# Antibody Fv swaps against an Erysipelotrichaceae thioesterase family protein

Target, a thioesterase family protein from Erysipelotrichaceae: MELYSVIYRTVEAENLAMVMKSGDLPVLATPQMIAWMEEASCKIAQTKEGYNTVGISMNVSHDAPSPLHARIRIVSHLLEVQGKIYTFEVSAYCGDTCIGKGVHKRAAVNRERFMAKLN

Starting Fv, numbered sequentially along each chain: VH: QVKLVQSGAEVKKPGASVKVSCKASGYTFTKYWLAWVRQAPGQGLEWIGEILPGKGKTNYAQKFQGRATMTADTSTSTVYMELSSLRSEDTAVYYCARESIFLDILEVWGQGTTVTVSS VL: DIQMTQSPSSLSASVGDRVTITCQASQDISNWLNWYQQKPGKAPKLLIYYASTLQSGVPSRFSGSGSGTDYTFTISSLQPEDIATYYCQQDYSLYLTFGGGTKVEIK

A model of the two together, with the target as the first chain:
Amino acid sequence: MELYSVIYRTVEAENLAMVMKSGDLPVLATPQMIAWMEEASCKIAQTKEGYNTVGISMNVSHDAPSPLHARIRIVSHLLEVQGKIYTFEVSAYCGDTCIGKGVHKRAAVNRERFMAKLN
Amino acid sequence: QVKLVQSGAEVKKPGASVKVSCKASGYTFTKYWLAWVRQAPGQGLEWIGEILPGKGKTNYAQKFQGRATMTADTSTSTVYMELSSLRSEDTAVYYCARESIFLDILEVWGQGTTVTVSS
Amino acid sequence: DIQMTQSPSSLSASVGDRVTITCQASQDISNWLNWYQQKPGKAPKLLIYYASTLQSGVPSRFSGSGSGTDYTFTISSLQPEDIATYYCQQDYSLYLTFGGGTKVEIK
């Protein structure tokens, strides 16, 4: 089982806070950084057939701004699988600067049983 | 307060049917799976099956397939479990139990309904 | 179906004793295992889920451990109010199964 996932993303116009309506400045949107952290986590969230993981918490800080065209490295580290609960340490970097970090949790759900609750 | 209140004790003859009710309150009735579990005198716990009240979707243990029928009335927030072709070995306390939303853990239990099958 | 073999079927211990109950699954269940307490005449009460996580409000003298097929439930210091039957249960399969139970009594 892989314990680490690394993805690289470049800040584009659609990722800016002013464009995503999560702020008024042309900097990387906090929700976009969080979405990339979740994406990285999903890559290492292995489940049994018929199951998917769903995000149940995200507790992160966004510690530094990043401008348009910044290259961001996103790291997810699977710390623990407790039954159906997956716990990840997530972080993002621009160069040597940690621009955000925290803890993300996901739950393994039976796809059919979970989607039935929505209908 | 999440609460499950069951119907009263039943005495039945072999070959009859019994219908036990479980009235739910304190939560969104249609969004949670509700299970039925029985316990014969001096014996352990046996899962009968489950129902998702909103759609009426059910899953039954193989042993009870064809004899157990679960239904729900969303207007009264009540689930019913009917067991047909009763035998003396169906004498038991019948419990309803609600699963948690993400983790499918039997978290809240009803008080139990005693069903006695005797000549 | 996943068979759950629980032992012992009963035990007697003194107040303050450490009590250990085991549960073995017929296949790997990946810590998808719960422990319940049932007092006479009452519905089961969830104590531990996912092998080792205490349910809210459950005293810290209760604990669980294990992995794969082998799981252990422990009461670190038995109290009079702990007289009950204890059950393990797996939900790795859609078809839930319980262990046979362990009746715990005071000497």

All structures and effects on binding are computed, not measured.

## Round 1: heavy-chain W33D

The W33D variant's predicted engagement with the target fades sharply relative to the starting design, our first template. In CDR-H1, W33 packs against target R113, while the variant has no reliable pose. Aspartate complements arginine's charge but probably cannot replace the broad ring surface.

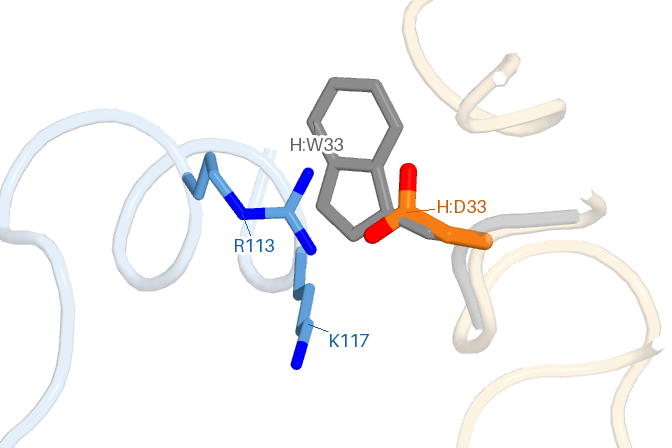
Heavy-chain W33D overlaid on the template's pose near target R113 and K117, with the old side chain gray, the new one orange and target residues blue. In every panel, a dashed line is a polar contact in that particular model; the description keeps to bonds found in a majority of the models.

## Round 2: light-chain D91N

The takeaway for D91N is that predicted binding deteriorates badly. D91 in CDR-L3 forms a salt bridge with target K84, and the variant cannot be placed with confidence. Asparagine is similar in size but neutral, so the negative charge seems to be what matters.

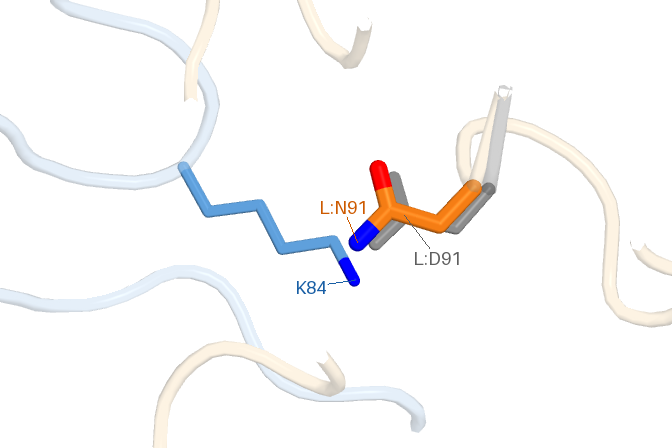
Light-chain D91N overlaid on the template's pose near target K84.

## Round 3: heavy-chain E99W and light-chain Y50Q

For predicted binding, E99W with Y50Q is very harmful. Heavy-chain E99 (CDR-H3) forms a salt bridge with target R113. Light-chain Y50 (CDR-L2) lies along target Q82 through I85, with a backbone hydrogen bond to Q82. No dependable pose emerges. Trading the acid for a bulky ring could be costly, but the two effects cannot be separated.

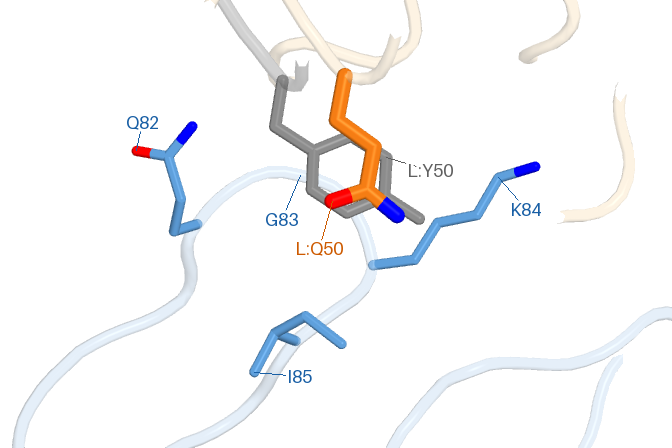
Light-chain Y50Q with target Q82, G83, K84 and I85.

## Round 4: heavy-chain W33Y

Carrying W33Y, the Fv is predicted to bind about as well as the template. Tyrosine keeps the packing on target R113 and also rests against K117. Set beside the aspartate result, this suggests the site favors an aromatic face. The template keeps W33.

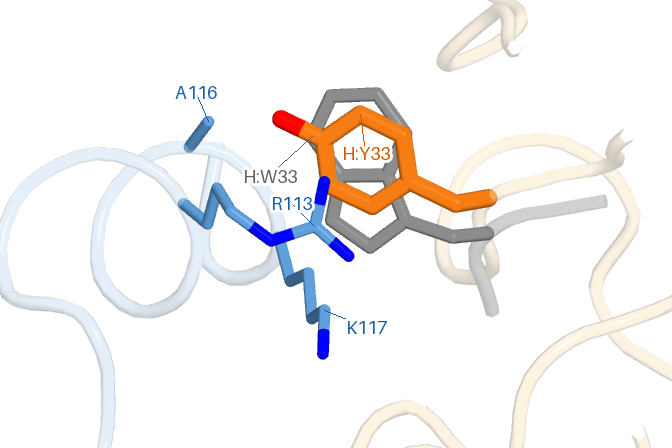
Heavy-chain W33Y with target R113, A116 and K117.

## Round 5: heavy-chain I101N

After I101N, the Fv is expected to hold the target about as tightly as the template does. Both residues hydrogen-bond to target K117 through the CDR-H3 backbone, which probably explains why a polar side chain can stand in for a hydrophobic one. I101 stays.

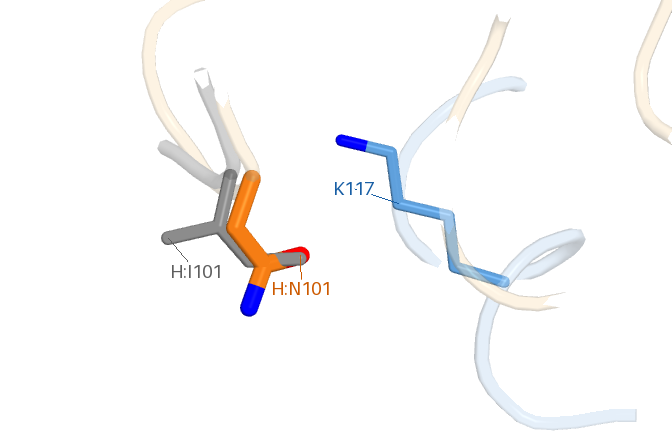
Heavy-chain I101N with target K117.

## Round 6: heavy-chain L52T and light-chain Y92E

The L52T and Y92E variant shows greatly reduced predicted binding. Heavy-chain L52 (CDR-H2) packs against target A116 and K117. Light-chain Y92 (CDR-L3) packs against target K48 and hydrogen-bonds to it through the backbone. The variant's pose is uncertain. Both swaps remove nonpolar surface, and either could be responsible.

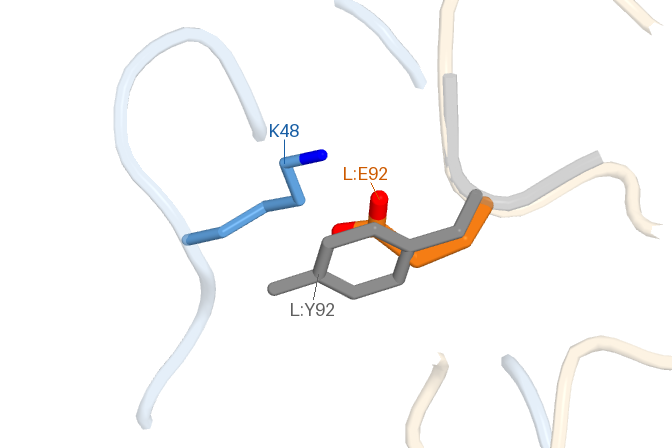
Light-chain Y92E overlaid on the template's pose near target K48.

## Round 7: heavy-chain E50Y and light-chain N31D

With E50Y and N31D, predicted engagement intensifies, and this variant becomes the template. Heavy-chain position 50 (CDR-H2) trades a salt bridge with target R113 for ring packing against it. Light-chain position 31 (CDR-L1) goes from grazing target Q82 and G83 to hydrogen-bonding with Q82.

Elsewhere, heavy-chain D104 loses its salt bridge to target K117, and light-chain L94 eases away from R113. That arginine may already have enough acidic partners, though neither swap can be credited alone.

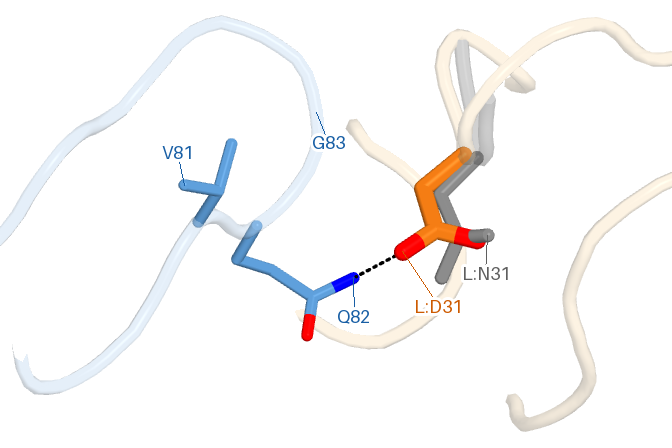
Light-chain N31D with target V81, Q82 and G83.

## Round 8: light-chain Y92G and L94F

The upshot of Y92G with L94F is a steep decline in predicted binding. In CDR-L3, Y92 sits against target K48, while L94 only brushes target Y51, N110 and R113. The variant finds no convincing pose. Glycine removes a ring and may loosen the loop, while phenylalanine may crowd its neighbors.

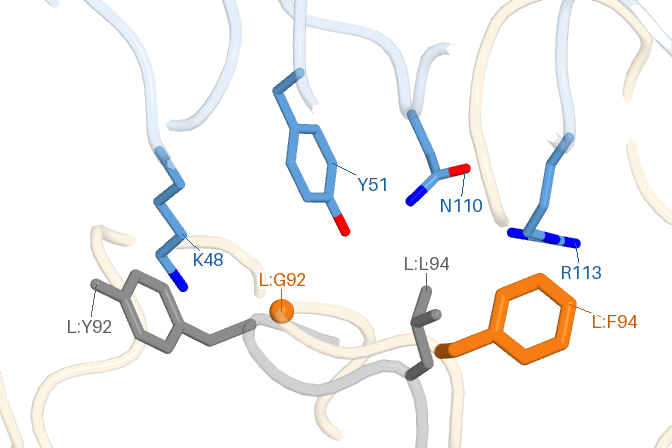
Light-chain Y92G and L94F with target K48, Y51, N110 and R113.

## Round 9: light-chain S52N

For predicted binding, S52N is inconsequential. Asparagine preserves this CDR-L2 position's hydrogen bond to target Q82 and adds packing against it, while heavy-chain L103 loses its packing on target I85. The changes may offset each other. The template keeps S52.

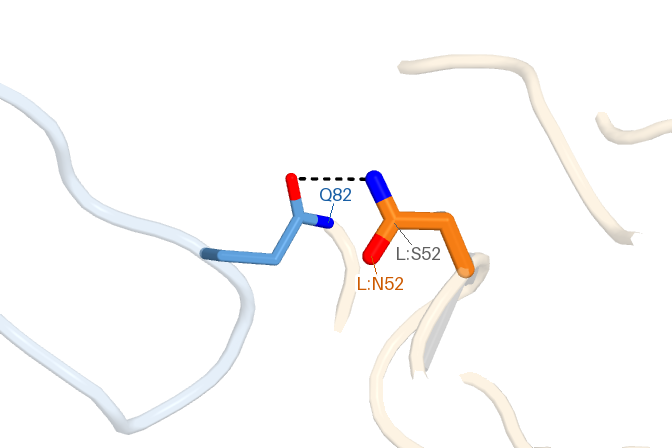
Light-chain S52N with target Q82.

## Round 10: heavy-chain W33F and light-chain Y92I

Carrying W33F and Y92I, the Fv is predicted to be a far weaker binder than the template. Heavy-chain W33 now packs against target R113 and K117 and hydrogen-bonds to the R113 backbone. Phenylalanine lacks that donor, and isoleucine removes the light-chain ring beside target K48. Either loss could matter, and the variant has no trustworthy pose to inspect.

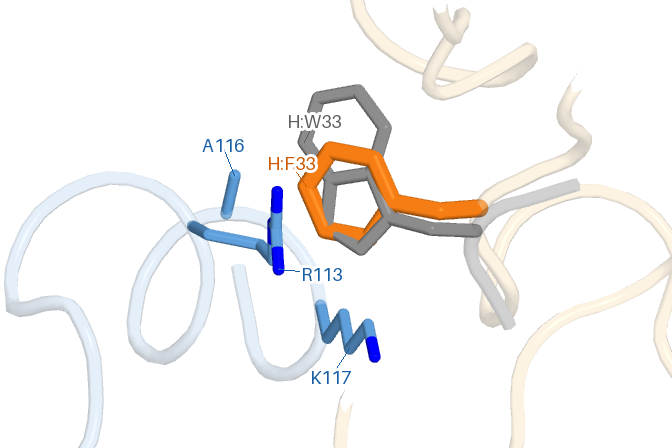
Heavy-chain W33F with target R113, A116 and K117.

## Round 11: heavy-chain I101D and light-chain Y92H

After I101D and Y92H, the modelled hold on the target is much looser than the template's. Heavy-chain I101 now packs against target K117 besides making its backbone hydrogen bond, and light-chain Y92 still meets target K48. The variant's placement is unreliable. Asparagine's earlier tolerance at 101 casts suspicion on position 92, but aspartate's charge could also be the problem.

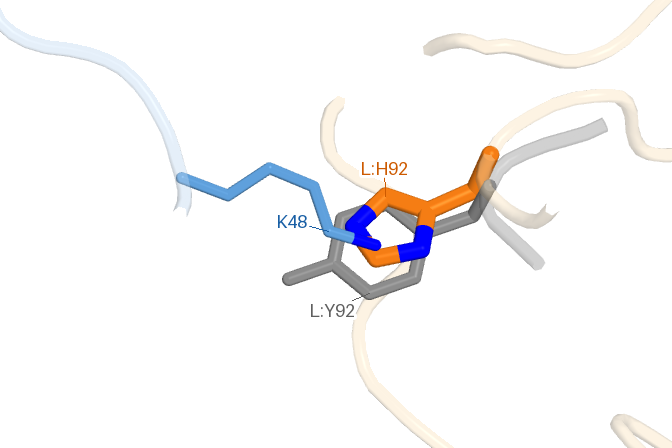
Light-chain Y92H overlaid on the template's pose near target K48.

## Round 12: heavy-chain L103R

The L103R variant shows essentially unchanged predicted binding. L103 in CDR-H3 packs against target I85, whereas arginine only skims K84. That packing therefore seems to contribute little in this template, which keeps L103.

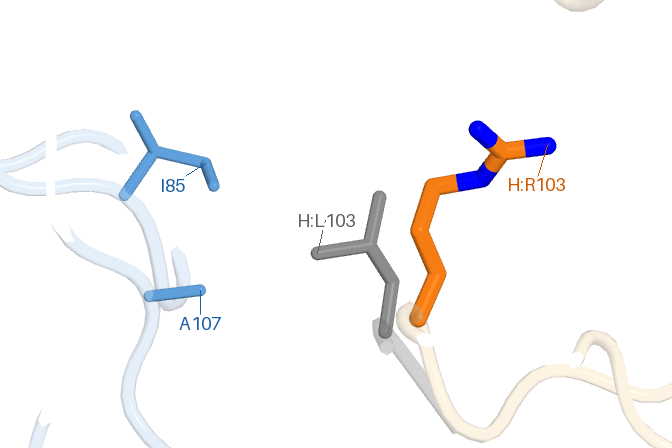
Heavy-chain L103R with target I85 and A107.

## Round 13: light-chain Y50E

The Y50E variant's predicted engagement intensifies greatly, making it the new template. Glutamate gives up tyrosine's packing on target Q82 and I85 but keeps the packing on G83 and K84 and the backbone hydrogen bond to Q82. It adds a hydrogen bond to the K84 backbone.

Heavy-chain L103 gains packing and a backbone hydrogen bond with target K84, while heavy-chain D104 exchanges its K84 salt bridge for one with K117. A slimmer, acidic side chain may let the loops settle better against this basic surface. The similarly sized glutamine in round 3 came with E99W, so it does not isolate the role of charge.

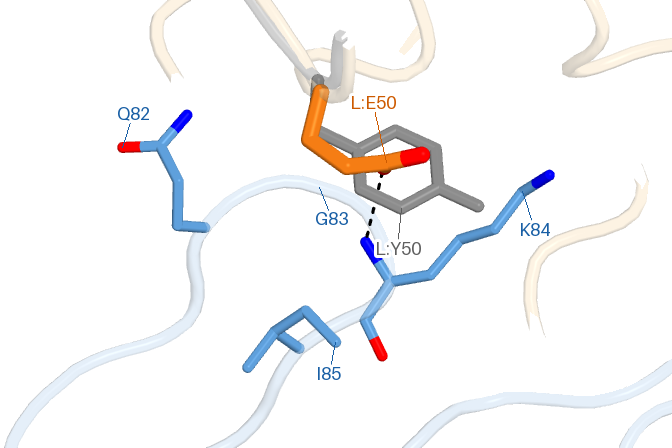
Light-chain Y50E with target Q82, G83, K84 and I85.

## Round 14: heavy-chain S100V and light-chain D31G

The takeaway for S100V with D31G is that predicted binding deteriorates. Heavy-chain position 100 (CDR-H3) has only glancing contact with target K117, before and after. Light-chain G31 loses the aspartate's hydrogen bond to target Q82 and merely grazes G83. Light-chain E50 also loses its backbone bond to Q82, although light-chain T53 gains a hydrogen bond there. Disruption around Q82 is a plausible cause, but valine may contribute.

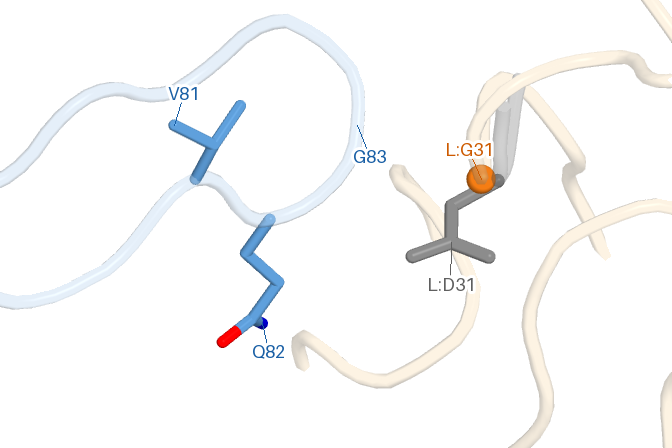
Light-chain D31G with target V81, Q82 and G83.

## Round 15: light-chain S52R

For predicted binding, S52R makes little difference. Arginine packs against target Q82 where serine hydrogen-bonds to it. Light-chain D31 also loses its bond to Q82, while light-chain T53 gains one and heavy-chain K57 packs against target A116. Q82 seems able to change partners at little cost. S52 stays.

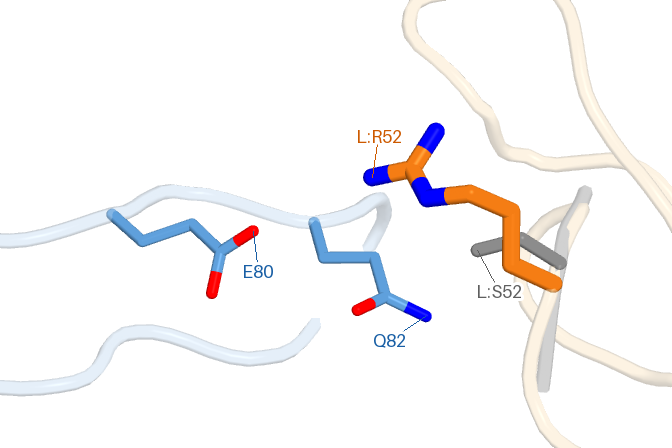
Light-chain S52R with target E80 and Q82.

## The final design

The best design comes from round 13 and carries heavy-chain E50Y with light-chain N31D and Y50E. It is predicted to bind far better than the start, with a confidently modelled interface.

Final sequence: VH: QVKLVQSGAEVKKPGASVKVSCKASGYTFTKYWLAWVRQAPGQGLEWIGYILPGKGKTNYAQKFQGRATMTADTSTSTVYMELSSLRSEDTAVYYCARESIFLDILEVWGQGTTVTVSS VL: DIQMTQSPSSLSASVGDRVTITCQASQDISDWLNWYQQKPGKAPKLLIYEASTLQSGVPSRFSGSGSGTDYTFTISSLQPEDIATYYCQQDYSLYLTFGGGTKVEIK

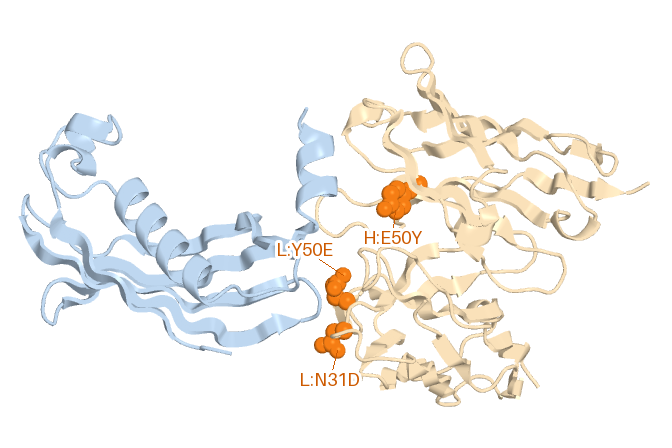
The final complex, with the target pale blue, the binder pale orange and side chains that differ from the start as orange spheres.

## What this target wants

The predictions favor acids and aromatic rings around the target's basic residues. At the helix bearing target R113 and K117, heavy-chain E99 and D104 supply salt bridges, while W33 and Y50 supply ring surfaces. Tyrosine also serves at heavy-chain 33. Heavy-chain L52 packs on the same helix, and F102 covers hydrophobic target V54, I56 and F114, though F102 is never varied.

Along target Q82 to K84, the predictions favor light-chain D91 for its salt bridge and E50 for its close fit to the backbone. Light-chain D31 offers Q82 a hydrogen bond, and light-chain W32 and Y92 lay rings against target K48. Light-chain 52 and heavy-chain 101 and 103 tolerate the single swaps tried.

The clearest things to avoid are neutralizing light-chain D91 and putting a small acid in place of heavy-chain W33. Replacing light-chain Y92 also looks risky: every such variant is predicted to bind far worse, although each carries a second swap.